The target is a nitronate monooxygenase from Parabacteroides goldsteinii, modelled here as a chain that may be just one domain of the enzyme. The site combines an exposed β-strand, the helices beside it and a short polar loop.

Target sequence: MAHVVSSSLFARKCEEAGVDVVVAEGFEAGGHNGREETTTFCLIPQVREAISIPLVAAGGVSSRASYNAAFALGAEGVQIGTRFALCLESSSHPAFTDYCCNLSECATKLLLRKLSPTRMAVNPFCEAVTEAENRGASAEELKELLGRSRSKRGIFEGDLQEGELEIGQIASMVRKPETAAQIIEDLVG

Starting design, a 67-residue minibinder: MKLRVVLEGNDKYIYIDDDHVIEIASGSTKKDFLKIAEELAKFYRLPLKKVEVDEDGNIEIIFEESN

Modelled complex:
């Protein structure tokens, strides 16, 4: 059983508890993030030093260069979310995929820190959350704004206006939908 | 070439030549994962060698070139 962590402290606790594999996820990752805001580049060596059990790097891994870098930092495998979420075999709605394949480098934000930090692509919903947080919205006000099924609406139903478009910072490197085989060839071929 | 596909609960691993380990994040569905595995096997022209389901319901599929 694998367990996702965002700090070396929790990685050590996972090892002590008998977890089989640690996935250390840097905050470049799309979707829910740890509060520590540690980059993959820093987190992987920190966790490698702290534990002996197998280590998988997550967050920002998309190209052969970043794949190889993860191993150089001490990982024994990679977890890839963003690139596979945008692949041709994915159940993601084509509108979501096309939107994400056209994102610029600075087109995600880490928001909802009062609830659970979440990285999403900039869109009207993202801007509404940003404005609410700038006004000092409470956790309760943010829950109300978030409502239900925001990520499903965005990712799987293609609502680019009101949906929560969870995607990682590396999305700017994904220029078009690809087959899973193309992704694997790029990473290890 | 050998493609080993492992599904343990929601953990989705692809091993290439028992060397490269890639986990597809939990946001992808199990159906998406298995479709990806099928398409990889097709692309690399790898015949199915083994399907194993253990007592906990975990799945291992091996696609490998024939000698």
């Amino acid at each position: 059983m694998a367990h996702v962590v965002s700090s070396s402290l929790f990685a050590r606790k996972c090892e002590e508890a008998g977890v089989d594999v640690v996935v250390a996820e840097g905050f470049e990752a799309g979707g829910h993030n740890g509060r520590e805001e540690t980059t993959t580049f820093c987190l992987i060596p920190q966790v490698r030093e702290a534990i002996s059990i197998p280590l998988v790097a997550a967050g920002g891994v998309s190209s052969r260069a970043s794949y190889n870098a993860a191993f150089a930092l001490g990982a024994e495998g990679v977890q890839i979310g963003t690139r596979f979420a945008l692949c041709l075999e994915s159940s993601s709605h084509p509108a979501f995929t096309d939107y994400c394949c056209n994102l610029s480098e600075c087109a995600t934000k880490l928001l909802l820190r009062k609830l659970s930090p979440t990285r999403m692509a900039v869109n009207p919903f993202c801007e509404a959350v940003t404005e609410a947080e700038n006004r000092g919205a409470s956790a309760e006000e943010l829950k109300e704004l978030l409502g239900r099924s925001r990520s499903k609406r965005g990712i799987f139903e293609g609502d680019l206006q009101e949906g929560e478009l969870e995607i990682g910072q590396i999305a700017s490197m994904v220029r078009k939908p690809e087959t899973a085989a193309q992704i694997i060839e790029d990473l290890v071929g | 070439m050998k493609l080993r596909v492992v599904l343990e609960g929601n953990d989705k691993y692809i091993y290439i030549d028992d060397d490269h380990v890639i986990e597809i994040a939990s946001g992808s569905t199990k159906k998406d994962f298995l479709k990806i595995a099928e398409e990889l096997a097709k692309f690399y022209r790898l015949p199915l060698k083994k399907v194993e389901v253990d007592e906990d319901g975990n799945i291992e599929i091996i696609f490998e070139e024939s000698n």

The binder's third strand pairs with the target strand at V78 to I80, while its first helix lies across the target's loop at E89 to S91 and the helix beginning near A180. Every structure and every effect on binding below comes from computation, with no experiment behind it. Each mutant makes one replacement in the parent sequence, meaning the best design so far.

## Mutant 1: E23A

The binder's E23, on the pairing strand, hydrogen bonds to target Q79, while its backbone pairs with V78 and I80. Our model estimates that E23A leaves binding about the same, and the parent stays.

Alanine gives up the side-chain hydrogen bond but still touches Q79 and keeps the strand pairing. The backbone seems to do the important work here.

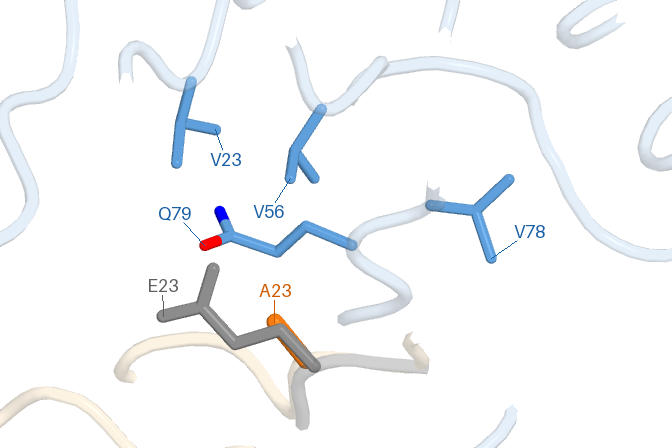
E23A near target V78 and Q79, with the old side chain in gray, the new one in orange and target residues in blue. Each close-up shows one of several predicted models, with close polar atoms joined by dashes; the description keeps to bonds found in a majority of the models.

## Mutant 2: L40S

L40, on the binder's helix, rests against target A180, A181 and I184. The L40S variant is predicted to bind worse, so it is set aside.

Serine hardly reaches those residues, and the binder's F43 and Y44 stop packing against target E185, although some contacts form elsewhere. A small polar group is likely a poor cover for this nonpolar patch.

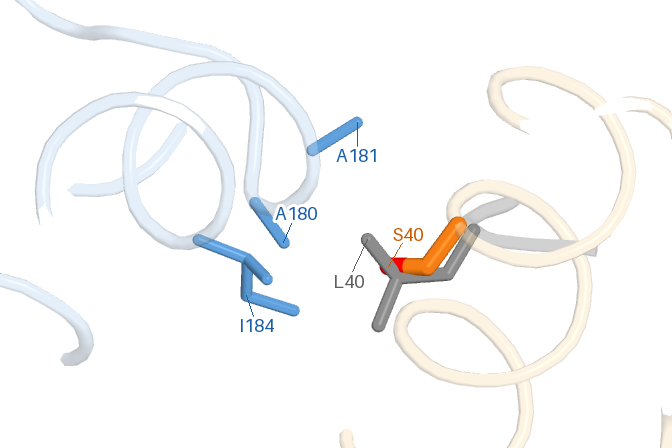
L40S beside target A180, A181 and I184.

## Mutant 3: L40Q

Glutamine offers the same patch, target A180, A181 and I184, a side chain closer to leucine in size. With L40Q, predicted affinity falls sharply, and leucine stays.

No reliable bound arrangement emerges, so there are no new contacts to read. Plausibly, the amide is costly to bury among side chains that cannot hydrogen bond to it.

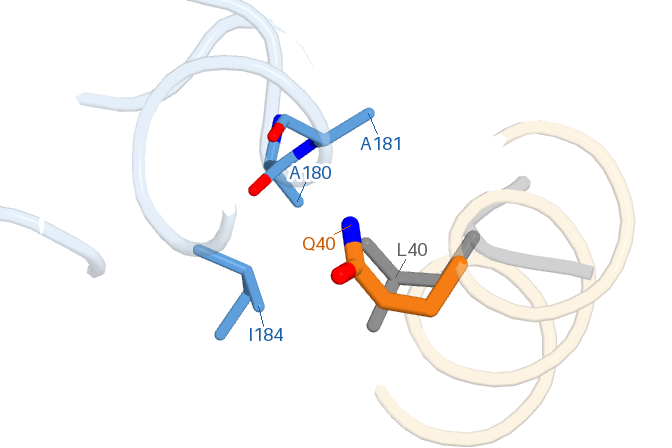
L40Q with target A180, A181 and I184.

## Mutant 4: H20Y

H20, on the binder's pairing strand, hydrogen bonds to target Y67 and touches both Y67 and V188. The H20Y variant looks like a worse binder than the parent in the prediction and is dropped.

Tyrosine lies against target Y67 and F71 but makes no hydrogen bond, and binder I22 loses touch with target V78. The new aromatic contact apparently does not repay those losses.

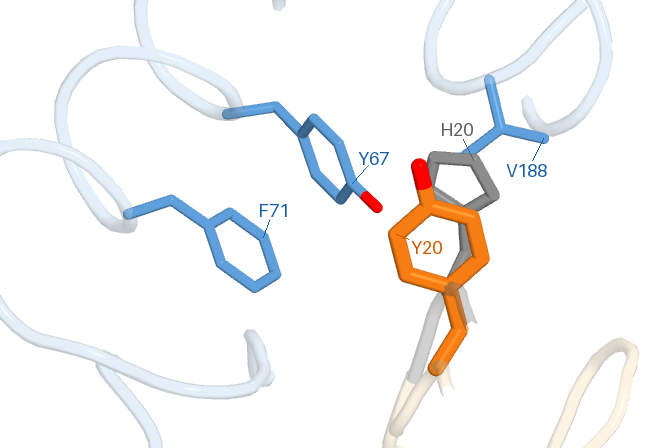
H20Y among target Y67, F71 and V188.

## Mutant 5: I36A

I36, a helical turn from L40 in the binder, sits against target E89 and A180. Calculations on I36A suggest much poorer binding, and the parent is kept.

The model cannot place this mutant with confidence. Trimming isoleucine to a methyl group probably leaves a gap where the target's loop meets its helix.

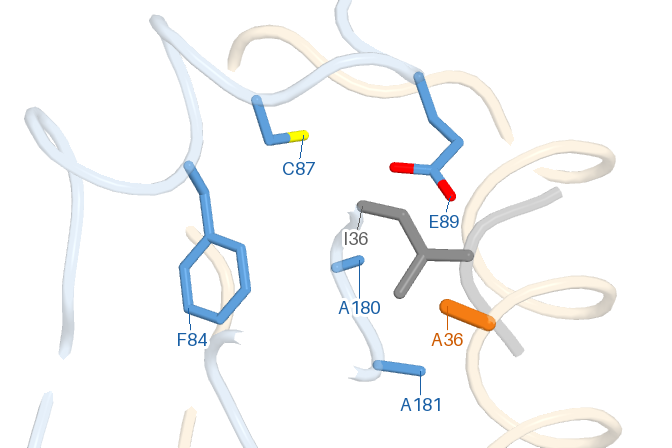
I36A near target F84, C87, E89 and A180.

## Mutant 6: I36T

Threonine keeps the branched shape of the binder's I36, which touches target E89 and A180, but is shorter and carries a hydroxyl. With I36T, predicted binding deteriorates steeply, so isoleucine remains.

Again the complex is too uncertain to interpret. Branching alone is evidently not enough, and the position likely needs isoleucine's nonpolar bulk too.

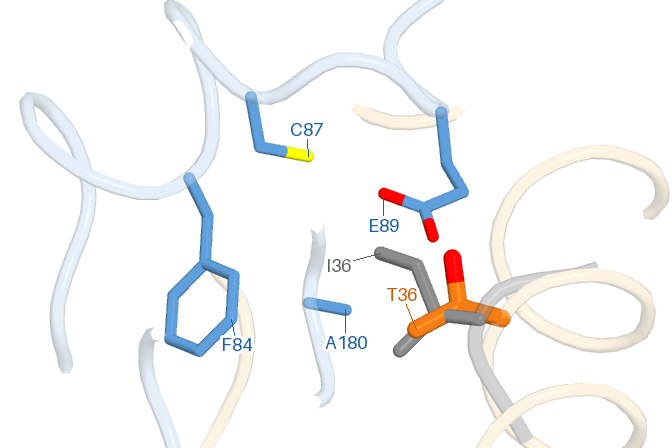
I36T near target F84, C87, E89 and A180.

## Mutant 7: E39R

The binder's helix holds E39 close to target E89, putting like charges side by side. Our model estimates that reversing the charge with E39R diminishes binding, and the replacement is not kept.

Arginine does contact E89 and form a salt bridge, so the contacts do not explain the result. An attractive-looking charge pair need not improve a design.

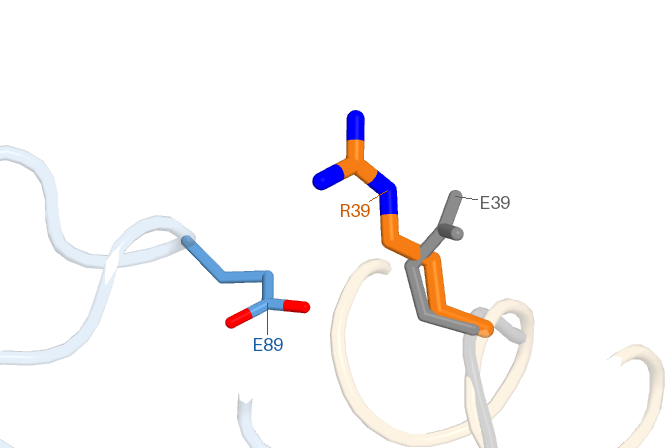
E39R next to target E89.

## Mutant 8: H20M

H20M puts a flexible, nonpolar chain in place of the binder histidine that bonds to target Y67 and touches V188. This variant is expected to bind worse, and the parent stands.

Methionine ends up against different residues, the target's V21 and V56, and binder E23 loses its hydrogen bond to target Q79. Without a polar group, position 20 may no longer be held beside Y67.

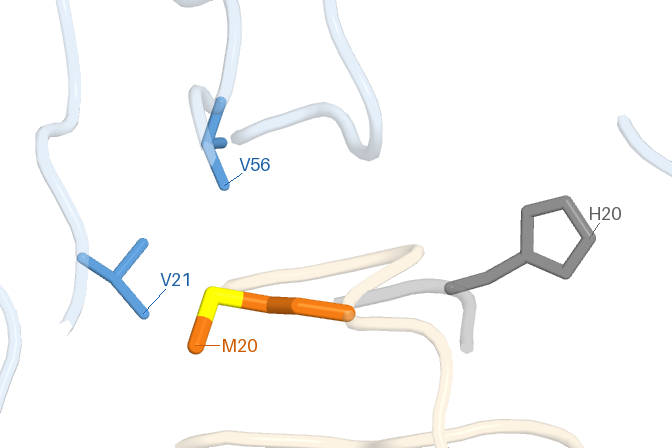
H20M with target V21 and V56, the old binder overlaid on the new pose.

## Mutant 9: L40A

Alanine is nonpolar and suits a helix, like the binder's L40, but offers less surface to target A180, A181 and I184. With L40A, computed affinity drops a long way, and L40 is retained.

The model finds no convincing docked position. Leucine's reach probably matters as well as its oiliness, though why serine fares less badly than alanine is unclear.

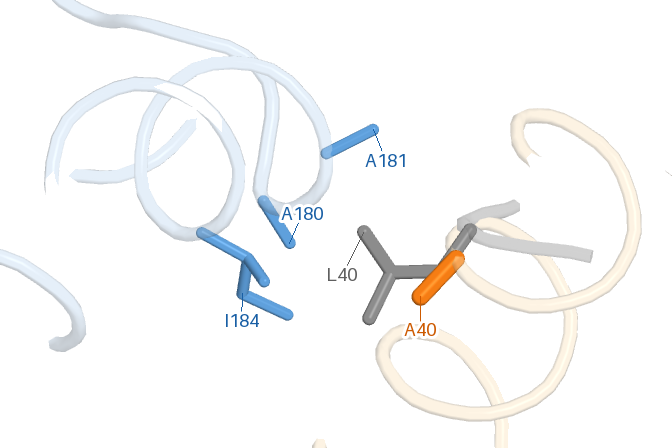
L40A facing target A180, A181 and I184.

## Mutant 10: D32Y

D32, early in the binder's helix, touches target S90 and hydrogen bonds to the side chain and backbone of S91. The D32Y variant is predicted to be a far worse binder than the parent and is discarded.

Its placement on the target is uncertain. A large ring may simply not fit where the compact aspartate meets the loop.

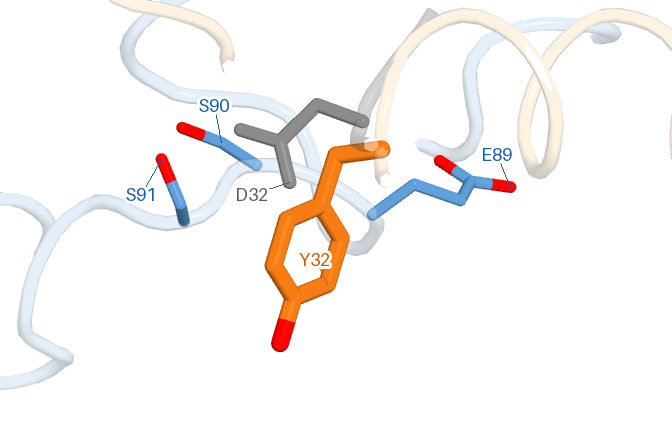
D32Y by target E89, S90 and S91.

## Mutant 11: H20F

Phenylalanine keeps a ring at binder position 20, where histidine touches target Y67 and V188 and hydrogen bonds to the former. Modelling H20F suggests poorer binding, so the parent is unchanged.

The new ring nestles among target Y67, V78, L187 and V188 but cannot hydrogen bond. As with tyrosine and methionine, nonpolar contact seems not to make up for a lost polar one.

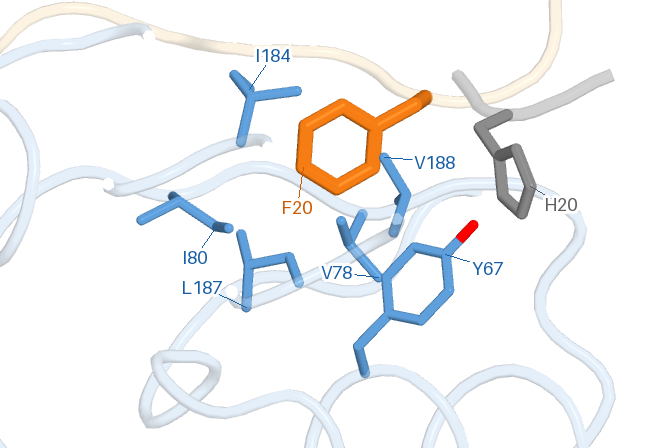
H20F among target Y67, V78, L187 and V188.

## Mutant 12: H20R

H20R swaps the same binder histidine, with its contacts to target Y67 and V188, for a long, positively charged side chain. Predicted binding improves greatly, and this mutant becomes the parent sequence.

Arginine lies along target Y67 and F71 and hydrogen bonds to N68. The whole binder shifts: its V21 extends the backbone pairing to target E76, and its I14 and I16 meet target I184 and V188, while its D32 lets go of S90 and S91. The gain likely reflects both arginine's polar reach and this new seating.

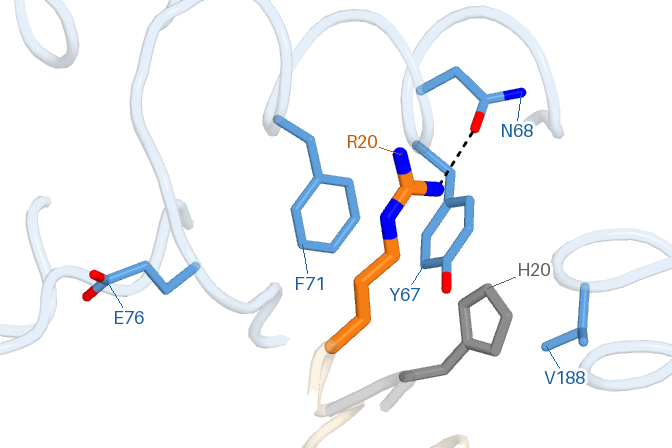
H20R with target Y67, N68, F71 and E76.

## Mutant 13: R20E

The binder's R20 now contacts target Y67, F71 and N68, and R20E reverses its charge. Our model estimates that this greatly diminishes binding, so arginine stays.

Glutamate still touches both rings and hydrogen bonds to Y67, but the N68 bond disappears, as does the pairing of binder V21 with target E76. So not just any hydrogen bond will do. A negative charge may also be unwelcome near E76.

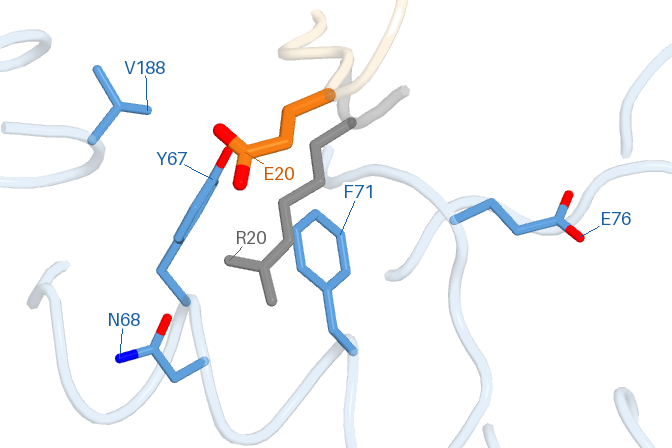
R20E with target Y67, N68, F71 and E76.

## Mutant 14: D32H

In the current parent, binder D32 rests against target E89. The D32H variant is predicted to bind far worse and is not carried forward.

The model gives no trustworthy complex. Since D32 had already lost its bonds to target S91, breaking them cannot be the cause here. Poor room for a ring would fit both histidine and tyrosine, as would a need for aspartate within the binder's own fold.

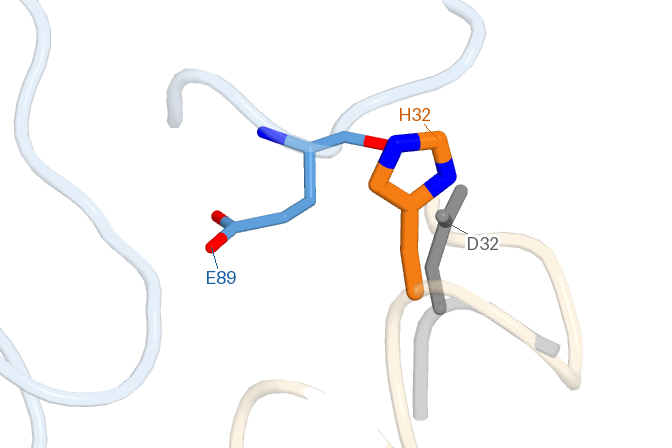
D32H near target E89, with the variant overlaid on the earlier design's pose.

## Mutant 15: S28M

S28, in the binder loop between the pairing strand and the helix, only grazes target E89 and S91. With S28M, predicted affinity rises, and the new parent carries both H20R and S28M.

Methionine reaches far enough to lie against E89. Nearby, binder S26 gains a hydrogen bond to target S90, and binder G27 bonds backbone to backbone with S91. The longer side chain probably helps settle one loop against the other.

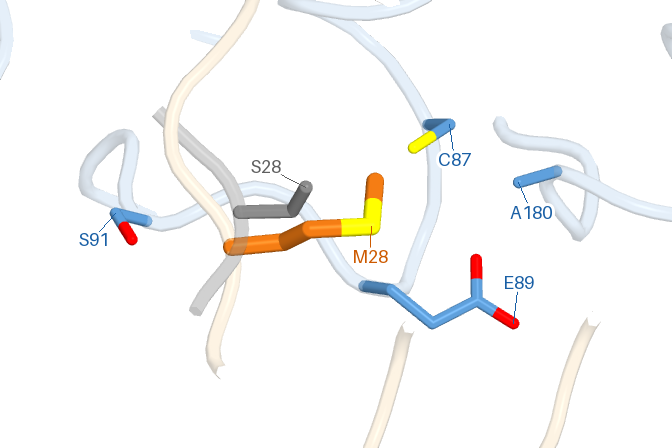
S28M near target C87, E89, S91 and A180.

## Mutant 16: R20L

R20L puts a shorter, nonpolar residue where the binder's arginine spans target Y67, F71 and N68. In the prediction, this looks like a much worse binder than the parent, which is kept.

Leucine only brushes Y67. The binder's I16, V21 and S26 also lose their respective contacts with target V188, E76 and S90, suggesting that arginine helps seat the entire interface.

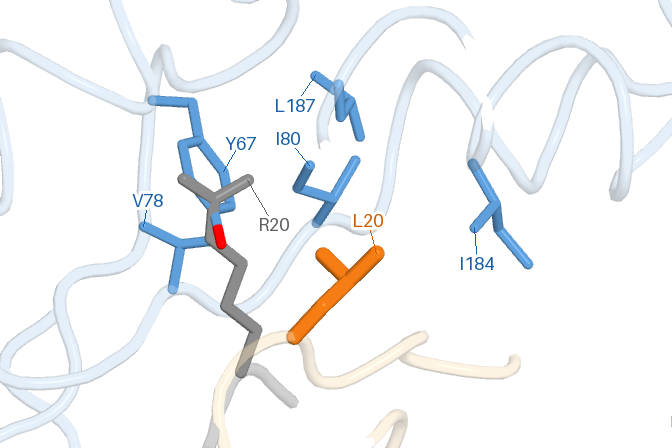
R20L near target Y67, V78 and L187, the old binder overlaid on the new pose.

## Mutant 17: I36H

Binder I36 now touches target E89, A180 and A181. Calculations on I36H suggest far poorer binding, and isoleucine is retained.

Of those partners, histidine keeps only A180. Binder M28 comes away from target E89 and binder I22 from target F84, while the hydrogen bond to target S90 passes from binder S26 to G27. A flat, polar ring apparently fills this space poorly.

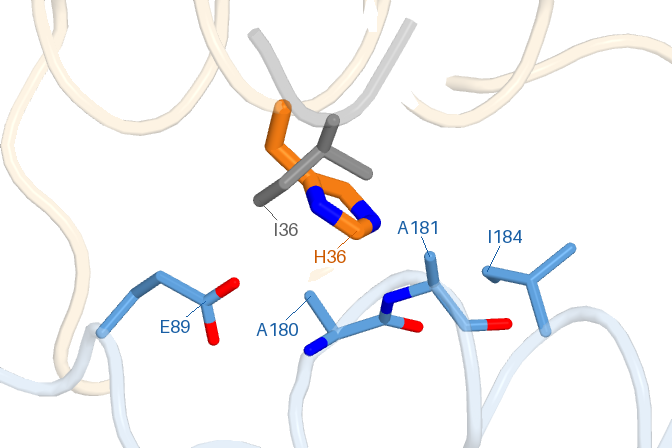
I36H among target E89, A180, A181 and I184.

## Mutant 18: L40F

L40F enlarges the binder leucine that now sits on target A181 and I184. Predicted binding deteriorates sharply against the parent, and leucine stays.

Phenylalanine leaves A181 and lies farther along the target helix, against I184, E185 and V188. Binder S26 also trades its bond with target S90 for one to the backbone of F84. Together with the other replacements here, this suggests that the patch needs a particular size and shape as well as nonpolar character.

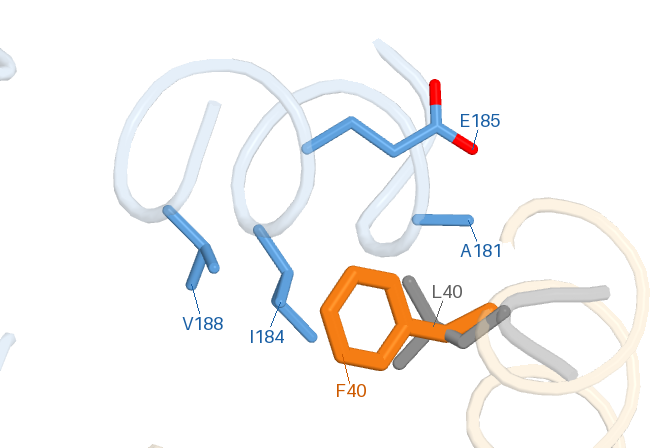
L40F against target A181, I184, E185 and V188.

## What this target wants

The best design carries H20R and S28M. It is predicted to bind far better than the starting design, with a confidently modelled interface.

Final sequence: MKLRVVLEGNDKYIYIDDDRVIEIASGMTKKDFLKIAEELAKFYRLPLKKVEVDEDGNIEIIFEESN

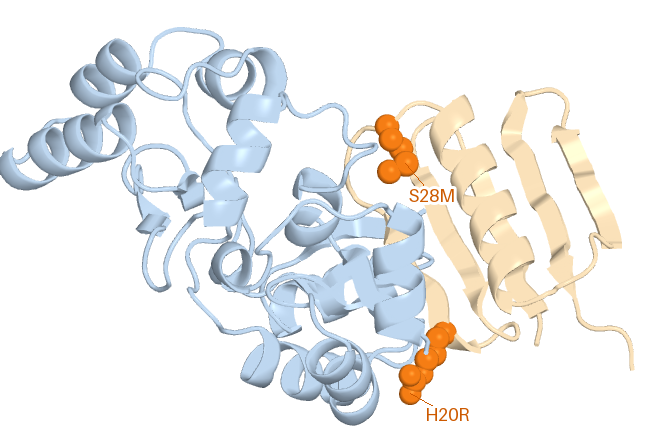
The final complex, with the target in pale blue, the binder in pale orange and the side chains that differ from the start as orange spheres.

The predictions favor a binder strand that pairs its backbone with target E76, V78 and I80, with binder I22 and I24 covering the nonpolar surface around target F84. The side chain at binder position 23 seems to matter less, since alanine serves about as well as glutamate.

At binder position 20 they favor arginine, which can lie along target Y67 and F71 and still hydrogen bond to N68. Nonpolar, acidic and aromatic alternatives all fare worse. In the binder's loop, methionine at 28 is preferred to serine and lies against target E89.

On the binder's helix, the predictions favor isoleucine at 36 and leucine at 40, medium-sized aliphatic side chains that fit against target A180, A181 and I184. They argue against small, polar or ring-shaped residues at either position, against rings in place of D32, and against arginine at 39, despite the salt bridge it offers.